Engineer: The surface this minibinder covers is mostly strands and their connecting loops, with a helix alongside. It belongs to an HTH LytTR-type domain-containing protein from Bacteroides.

The target sequence is MNTIMKHHDLFFTDEGVLLSDSTKVRMIAYKDIVFFVTDRPYVIIGTEKKERIYVQTSMSRIAKCLPSCFCMCSQSVIINLSYVNAYENDQHTFRIYLRNGCIINASRRYHNILKTQIVSFKKMMMNRT

The 63-residue starting binder is MRVPKRFIPEIVENSEPLSKSRKKLKDGTNEYFLLFEDKDGDRYLFIFNNDRDLQAIEMFPGQ

Structure prediction before any mutation:
């Protein structure tokens, strides 16, 4: 199936996002969302099942309402920290390897916050044993 | 009557969406509503704030 453009209304709950069109509502749990990426005038939701869902909204609206497991990597990309396998960071680059196979290059503005958030998130997950 | 938010996946899976509406409040912000109905005729009103973040679910028994 080639690209199918869908115009969903997006709503936020404690469990996940609700995608609404004229006839259907679909819930996507936050644990199943890997990333949000801008593709103007849309934001693309990338799911664990490798779906690409187009929603007509702004990154700033999404960033306000997402739970703390999500972190901005640039003005155009938000990732789910639970999907981070590894990262490589030098003086010019911050490259993030997601367990779904995606590779994300963070903009320089976000390097410090990303490093802090990835470390903090992984500590939190280790303490749940 | 208020419904705990932990039931959201169950309601969405087992109910039909009936309507979607918006109410403009006196302070200029919006309130958004999704209405669902299950097989028993019970209705669930999802109430969202201006940021489209869920605030409450109200249930109205069928019949």
């Amino acid at each position: 199936m080639n690209t199918i453009m869908k115009h969903h209304d997006l709503f936020f709950t404690d469990e996940g996002v609700l995608l609404s069109d004229s006839t259907k509502v679909r819930m996507i749990a936050y644990k199943d969302i890997v990333f949000f990426v801008t593709d103007r005038p849309y934001v693309i939701i990338g799911t664990e099942k490798k779906e690409r869902i187009y929603v007509q909204t702004s990154m700033s609206r999404i960033a306000k309402c997402l739970p703390s497991c999500f972190c901005m990597c640039s003005q155009s990309v938000i990732i789910n920290l639970s999907y981070v396998n590894a990262y490589e960071n030098d003086q010019h680059t911050f490259r993030i390897y997601l367990r779904n196979g995606c590779i994300i290059n963070a903009s320089r503005r976000y390097h410090n916050i990303l490093k802090t958030q990835i470390v903090s998130f992984k500590k939190m997950m280790m303490n749940r044993t | 009557m208020r419904v705990p938010k932990r039931f959201i996946p169950e309601i969405v899976e087992n109910s039909e969406p009936l309507s979607k509406s918006r109410k403009k409040l006196k302070d200029g912000t919006n309130e958004y509503f999704l209405l669902f109905e299950d097989k028993d005729g019970d209705r669930y009103l999802f109430i969202f704030n201006n940021d489209r973040d869920l605030q409450a679910i109200e249930m109205f028994p069928g019949q």

How should I read the comparisons?

Analyst: All structures and binding effects here are computed, and it would take experiments to confirm them. Each round makes an edit to the current lead and is judged against it.

Engineer: What does F48Y do, in the binder's third strand?

Analyst: Predicted affinity falls. Phe48 rests against the target's Phe11, whereas the tyrosine variant has no reliably modelled pose. Tyrosine adds only a hydroxyl, so the site may be sensitive to shape or to a buried polar group.

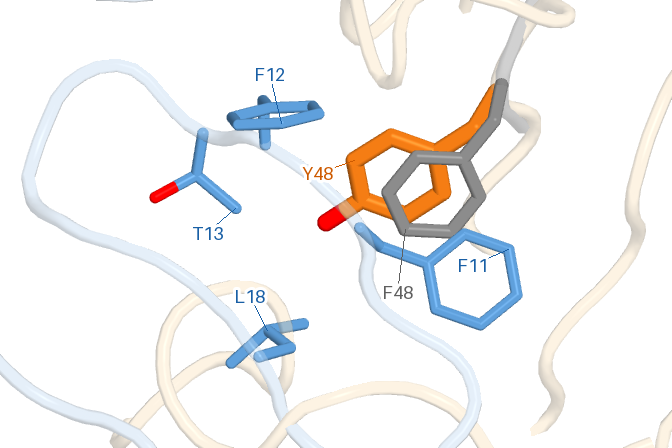
F48Y overlaid on the lead's pose, with the old side chain gray, the new one orange, and target Phe11 and Leu18 among the blue residues. Each close-up shows one of several predicted models, with close polar atoms joined by dashes; the discussion ignores those that don't recur across predictions.

Engineer: And D53F, in the loop after that strand?

Analyst: It ranks lower. Asp53 only grazes the target's Phe12 and Cys65. A phenyl ring could suit those nonpolar neighbours but may be too bulky, though the variant's placement is too uncertain to tell.

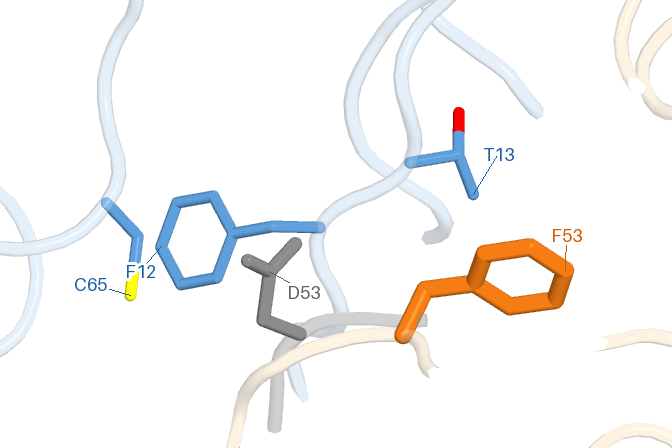
D53F overlaid on the lead's pose, near target Phe12 and Cys65.

Engineer: What about L54Q, next door?

Analyst: That is predicted to be deleterious. Leu54 lies against the target's Thr13 and makes a backbone-to-backbone hydrogen bond with its Phe12. Glutamine yields no dependable pose, perhaps because a polar side chain supports that pairing poorly.

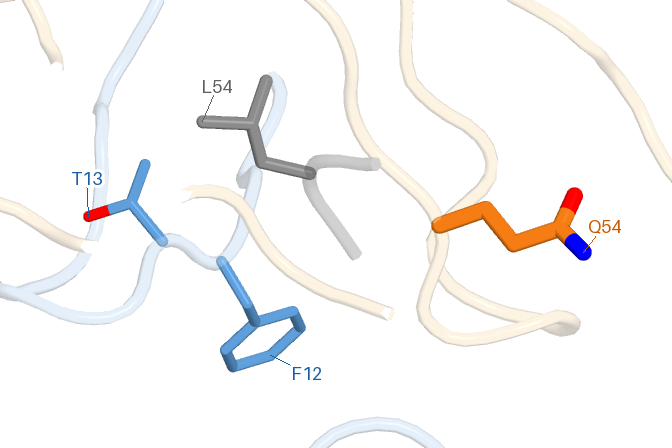
L54Q on the lead's pose, with target Phe12 and Thr13.

Engineer: How does F46E fare, in the third strand?

Analyst: It scores below the current lead. Phe46 covers the target's Leu18, and with glutamate the binder cannot be placed confidently. Pressing a carboxylate against leucine would probably strip away its water without offering a polar partner.

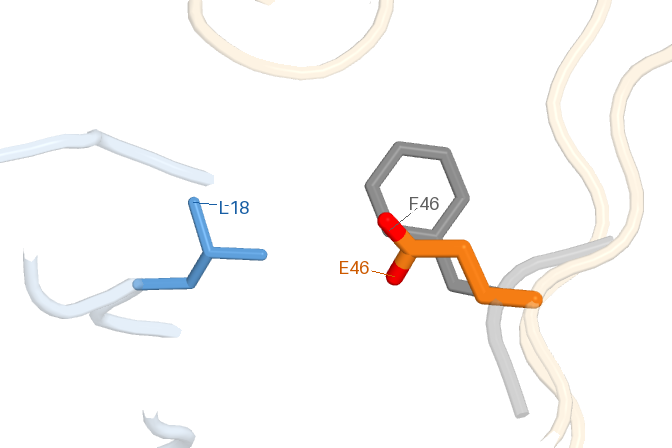
F46E on the lead's pose, beside target Leu18.

Engineer: What happens with F48W?

Analyst: The design ranks lower. Tryptophan is aromatic too, but no trustworthy model shows it taking over Phe48's contact with target Phe11. Taken with tyrosine, this suggests that an aromatic ring must also have a fitting size and shape.

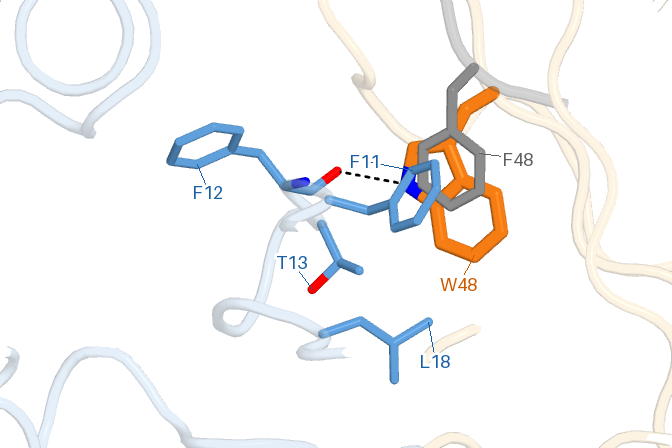
F48W with target Phe11, Phe12, Thr13 and Leu18.

Engineer: And R52V, in the loop?

Analyst: Predicted affinity drops. Arg52 forms a salt bridge with the target's Asp9, leans on its Phe11 and pairs backbones with its Phe12, despite the nearby positive charge of target Arg61. The valine pose is uncertain, but a short, neutral side chain cannot make that bridge.

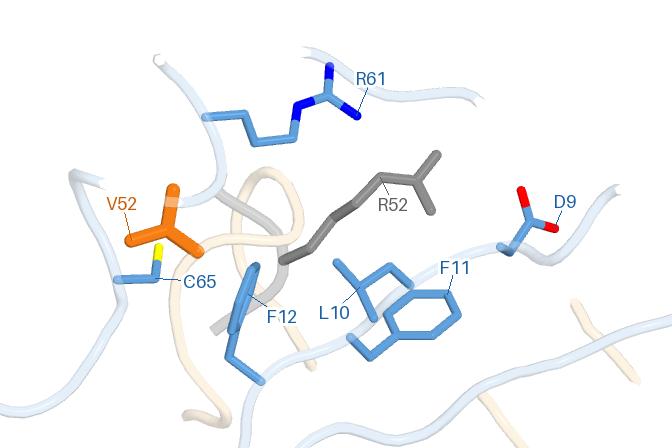
R52V on the lead's pose, near target Asp9, Phe11 and Arg61.

Engineer: What about R52W?

Analyst: It also scores below the current lead, with no reliable pose. Tryptophan has ample surface to offer the target's Phe11 but no charge for its Asp9, so bulk seems a poor substitute for the salt bridge.

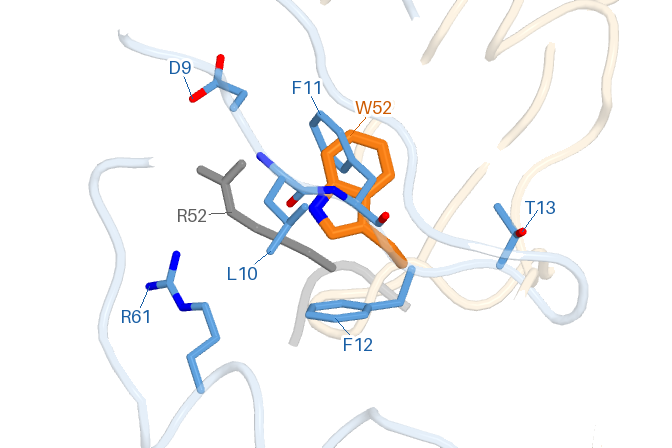
R52W on the lead's pose, with target Asp9, Phe11 and Arg61.

Engineer: In the second strand, what does F36Y do?

Analyst: It is predicted to be deleterious. Phe36 meets the target's Val25, and the variant's contacts are unresolved. Valine's side chain cannot hydrogen bond, so the added hydroxyl may be left without a partner.

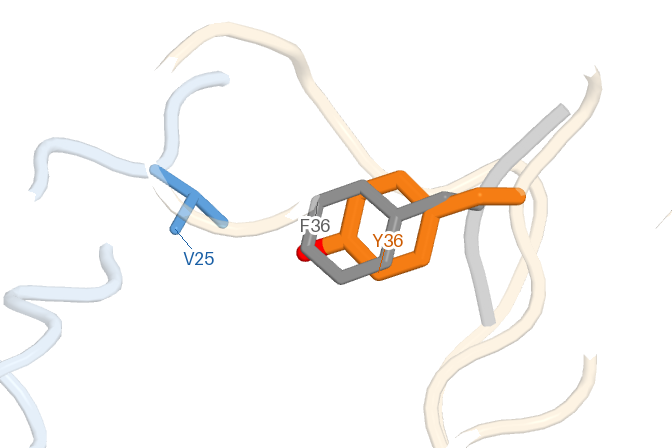
F36Y overlaid on the lead's pose, beside target Val25.

Engineer: How about F46H?

Analyst: It ranks lower, and the complex is not modelled with confidence. Histidine keeps a ring where Phe46 meets target Leu18, but a smaller, more polar one. Like glutamate, it points to a need for nonpolar surface here.

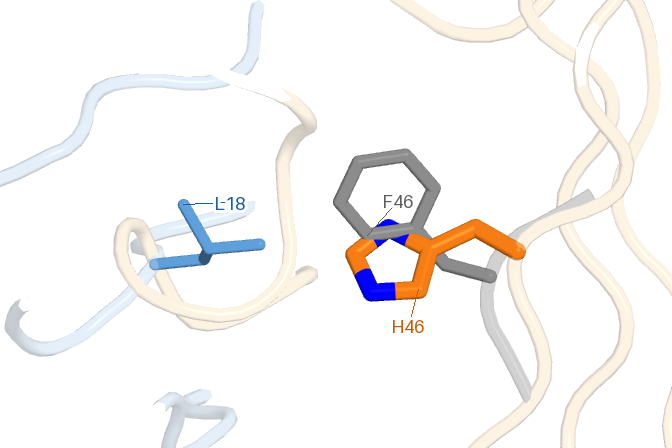
F46H on the lead's pose, next to target Leu18.

Engineer: And F48R?

Analyst: Predicted affinity falls. A flexible, charged chain replaces the flat ring against target Phe11, and no convincing pose emerges. Arginine can stack on aromatic rings, but here that presumably fails to repay the cost of burying its charge.

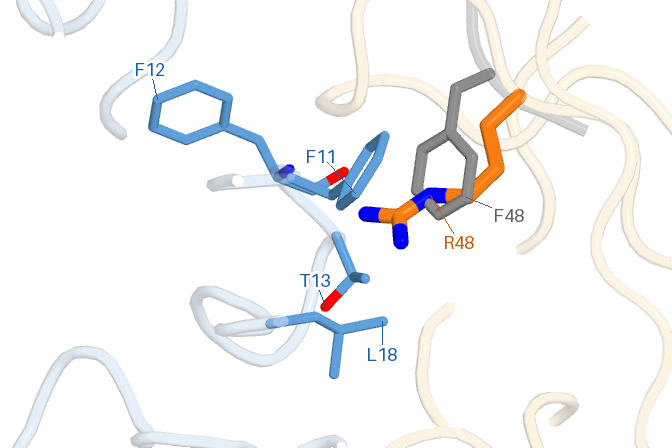
F48R on the lead's pose, near target Phe11 and Leu18.

Engineer: What does D51W do in the loop?

Analyst: It scores below the current lead. Asp51 sits against the target's Lys64 in a salt bridge. Tryptophan cannot form that pair, which is a plausible cause, although the uncertain pose leaves crowding possible too.

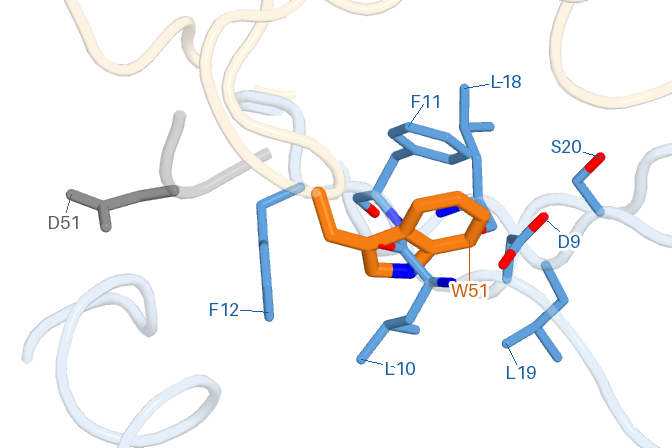
D51W on the lead's pose, with target Asp9, Phe11 and Leu18.

Engineer: And K20G, in the first strand?

Analyst: It is predicted to be neutral, so the starting design remains the current lead. Lys20 makes a salt bridge to the target's Asp9 and a hydrogen bond to its Ser20, while glycine keeps no lasting contact. Those bonds may gain little over the ones each partner makes with water.

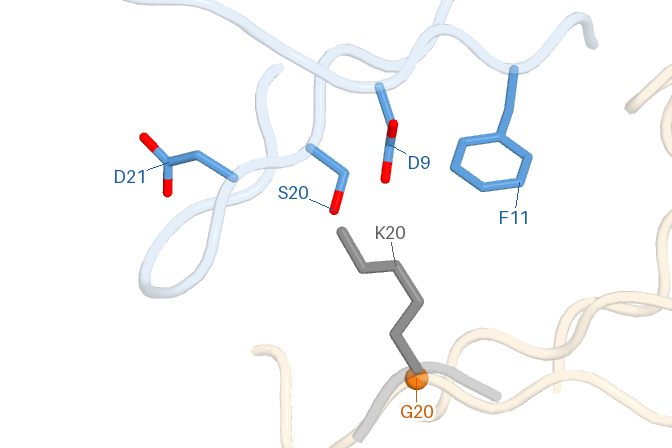
K20G with target Asp9, Phe11 and Ser20.

Engineer: What about P17F, in the same strand?

Analyst: Predicted affinity rises sharply, and this becomes the current lead. Pro17 contacts the target's Lys24 and Val25, and phenylalanine keeps both while reaching its Thr23. The larger ring probably buries more of this surface. Removing proline may also help the strand, since proline restricts the backbone and lacks an amide hydrogen.

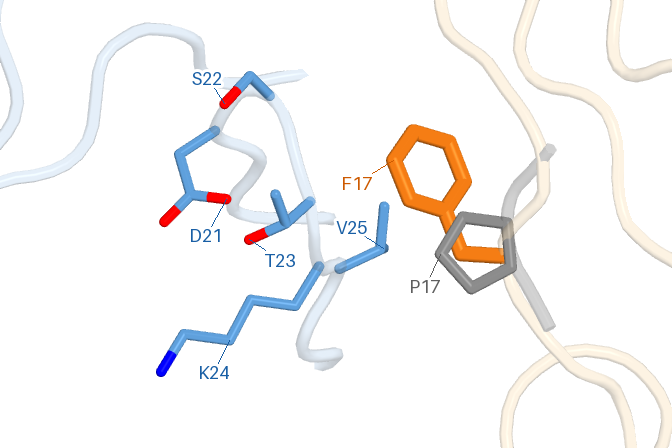
P17F beside target Thr23, Lys24 and Val25.

Engineer: With Phe17 in the binder, what does L54F do?

Analyst: It ranks about level and is not kept. Phenylalanine preserves the backbone bond to target Phe12 and the contact with target Thr13. Elsewhere, binder Lys5 gains packing and a salt bridge with target Asp14, while binder Pro9 loses its contact with target Glu15. Given the glutamine result, nonpolar character seems to matter more here than exact shape.

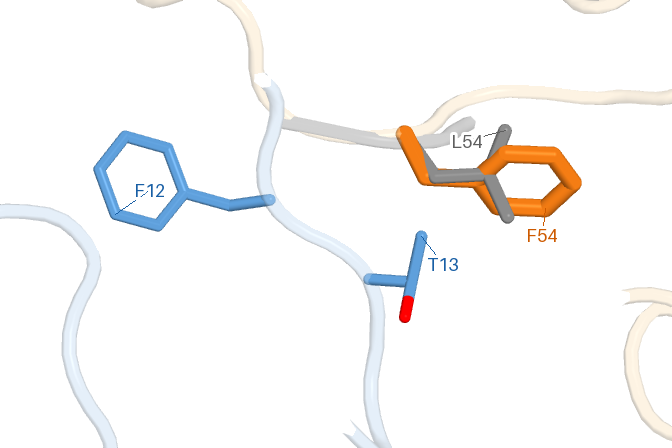
L54F with target Phe12 and Thr13.

Engineer: How does D53V compare?

Analyst: It scores above the current lead and is carried forward. Where aspartate only brushes the target's Phe12 and Cys65, valine settles against both. Phenylalanine ranks lower at this position, albeit in the starting design, so the space appears to suit a compact hydrophobic group.

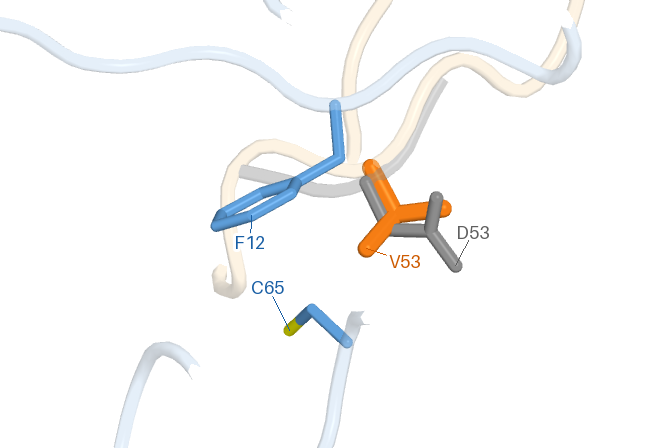
D53V beside target Phe12 and Cys65.

Engineer: And R52K?

Analyst: Predicted affinity holds steady, and the binder keeps Arg52. Lysine retains the bridge to target Asp9 and the contacts with target Phe11 and Phe12. It also touches the target's Arg61, whose like charge stays close. Set beside valine and tryptophan, this suggests that a long, positive side chain is what counts.

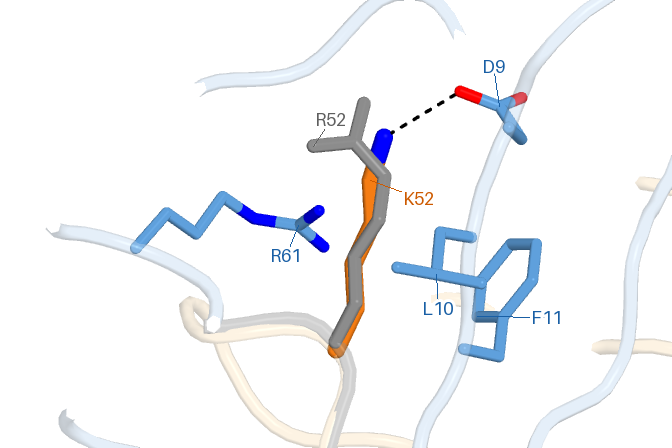
R52K with target Asp9, Phe11 and Arg61.

Engineer: In the first helix, what does I8A do?

Analyst: It is predicted to be beneficial and joins the current lead. Ile8 presses on the target's Thr13 and Met27, whereas alanine only skims its Glu15 and Met27. Meanwhile, binder Phe48 gains contact with target Leu18. Trimming the side chain may let the binder's sheet sit closer, outweighing the local loss.

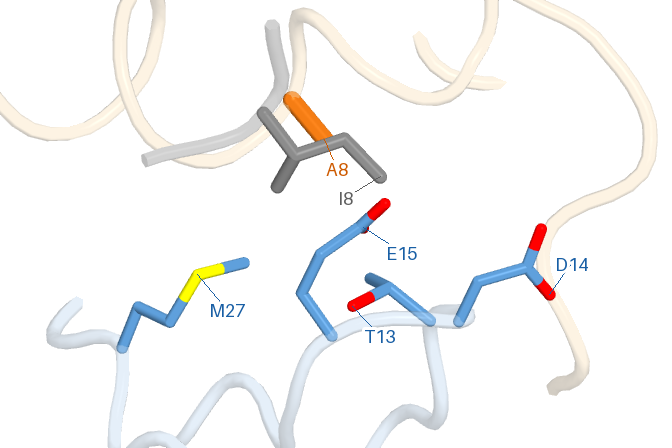
I8A near target Thr13, Glu15 and Met27.

Engineer: What about F48V?

Analyst: It ranks far lower. Phe48 now spans the target's Phe11 and Leu18, and the valine variant has no dependable pose. Valine is hydrophobic but probably too short to fill that space, which again suggests a close fit to phenylalanine.

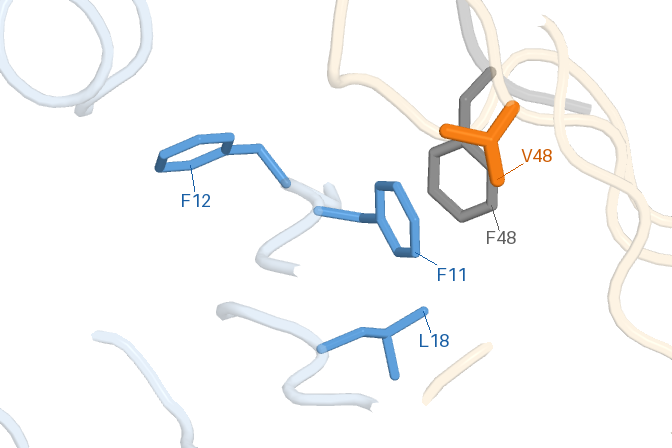
F48V with target Phe11, Phe12 and Leu18.

Engineer: And R6H, in the first helix?

Analyst: It scores about the same and is not adopted. Arginine and histidine both make only glancing contact with the target's Glu15, so there is probably little to gain or lose.

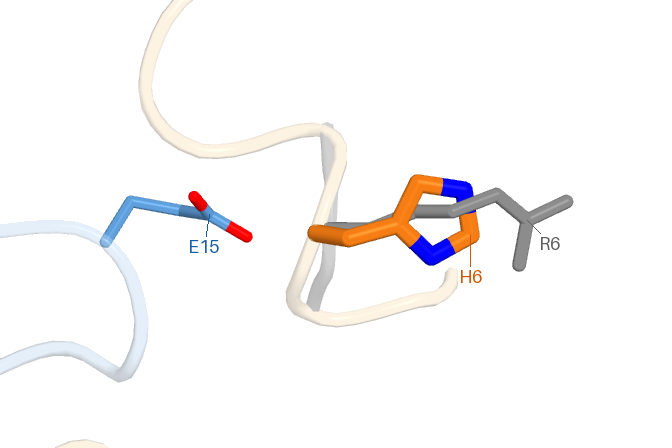
R6H near target Glu15.

Engineer: Which design comes out on top?

Analyst: The one carrying I8A, P17F and D53V. It ranks far higher than the start, and its interface is predicted with confidence.

Its sequence is MRVPKRFAPEIVENSEFLSKSRKKLKDGTNEYFLLFEDKDGDRYLFIFNNDRVLQAIEMFPGQ

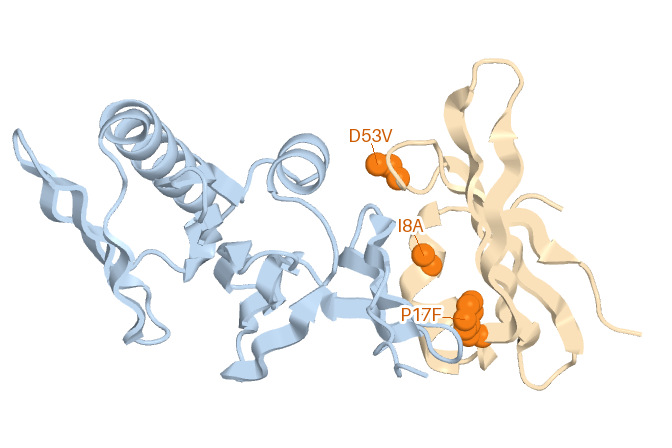
The final complex, with the target pale blue, the binder pale orange, and the I8A, P17F and D53V side chains as orange spheres.

Engineer: So what does this target want from a binder?

Analyst: The predictions favor nonpolar cover for the target's Phe11, Leu18 and Val25, supplied by binder Phe36, Phe46 and Phe48. Binder Pro9, Val12, Tyr32 and Leu34 add packing, though no edit tests them. Size is best matched site by site on the binder: a phenyl ring at 17, a compact valine at 53, a small alanine at 8, and leucine or phenylalanine at 54, whose backbone pairs with target Phe12.

They also favor arginine or lysine at binder position 52 for target Asp9, and aspartate at 51 for target Lys64, while the salt bridge from binder Lys20 appears dispensable. They argue against replacing those loop charges with hydrophobic groups, adding polarity at 36, 46 or 54, putting a bulky ring at 53, or trading Phe48 for something larger, smaller or more polar.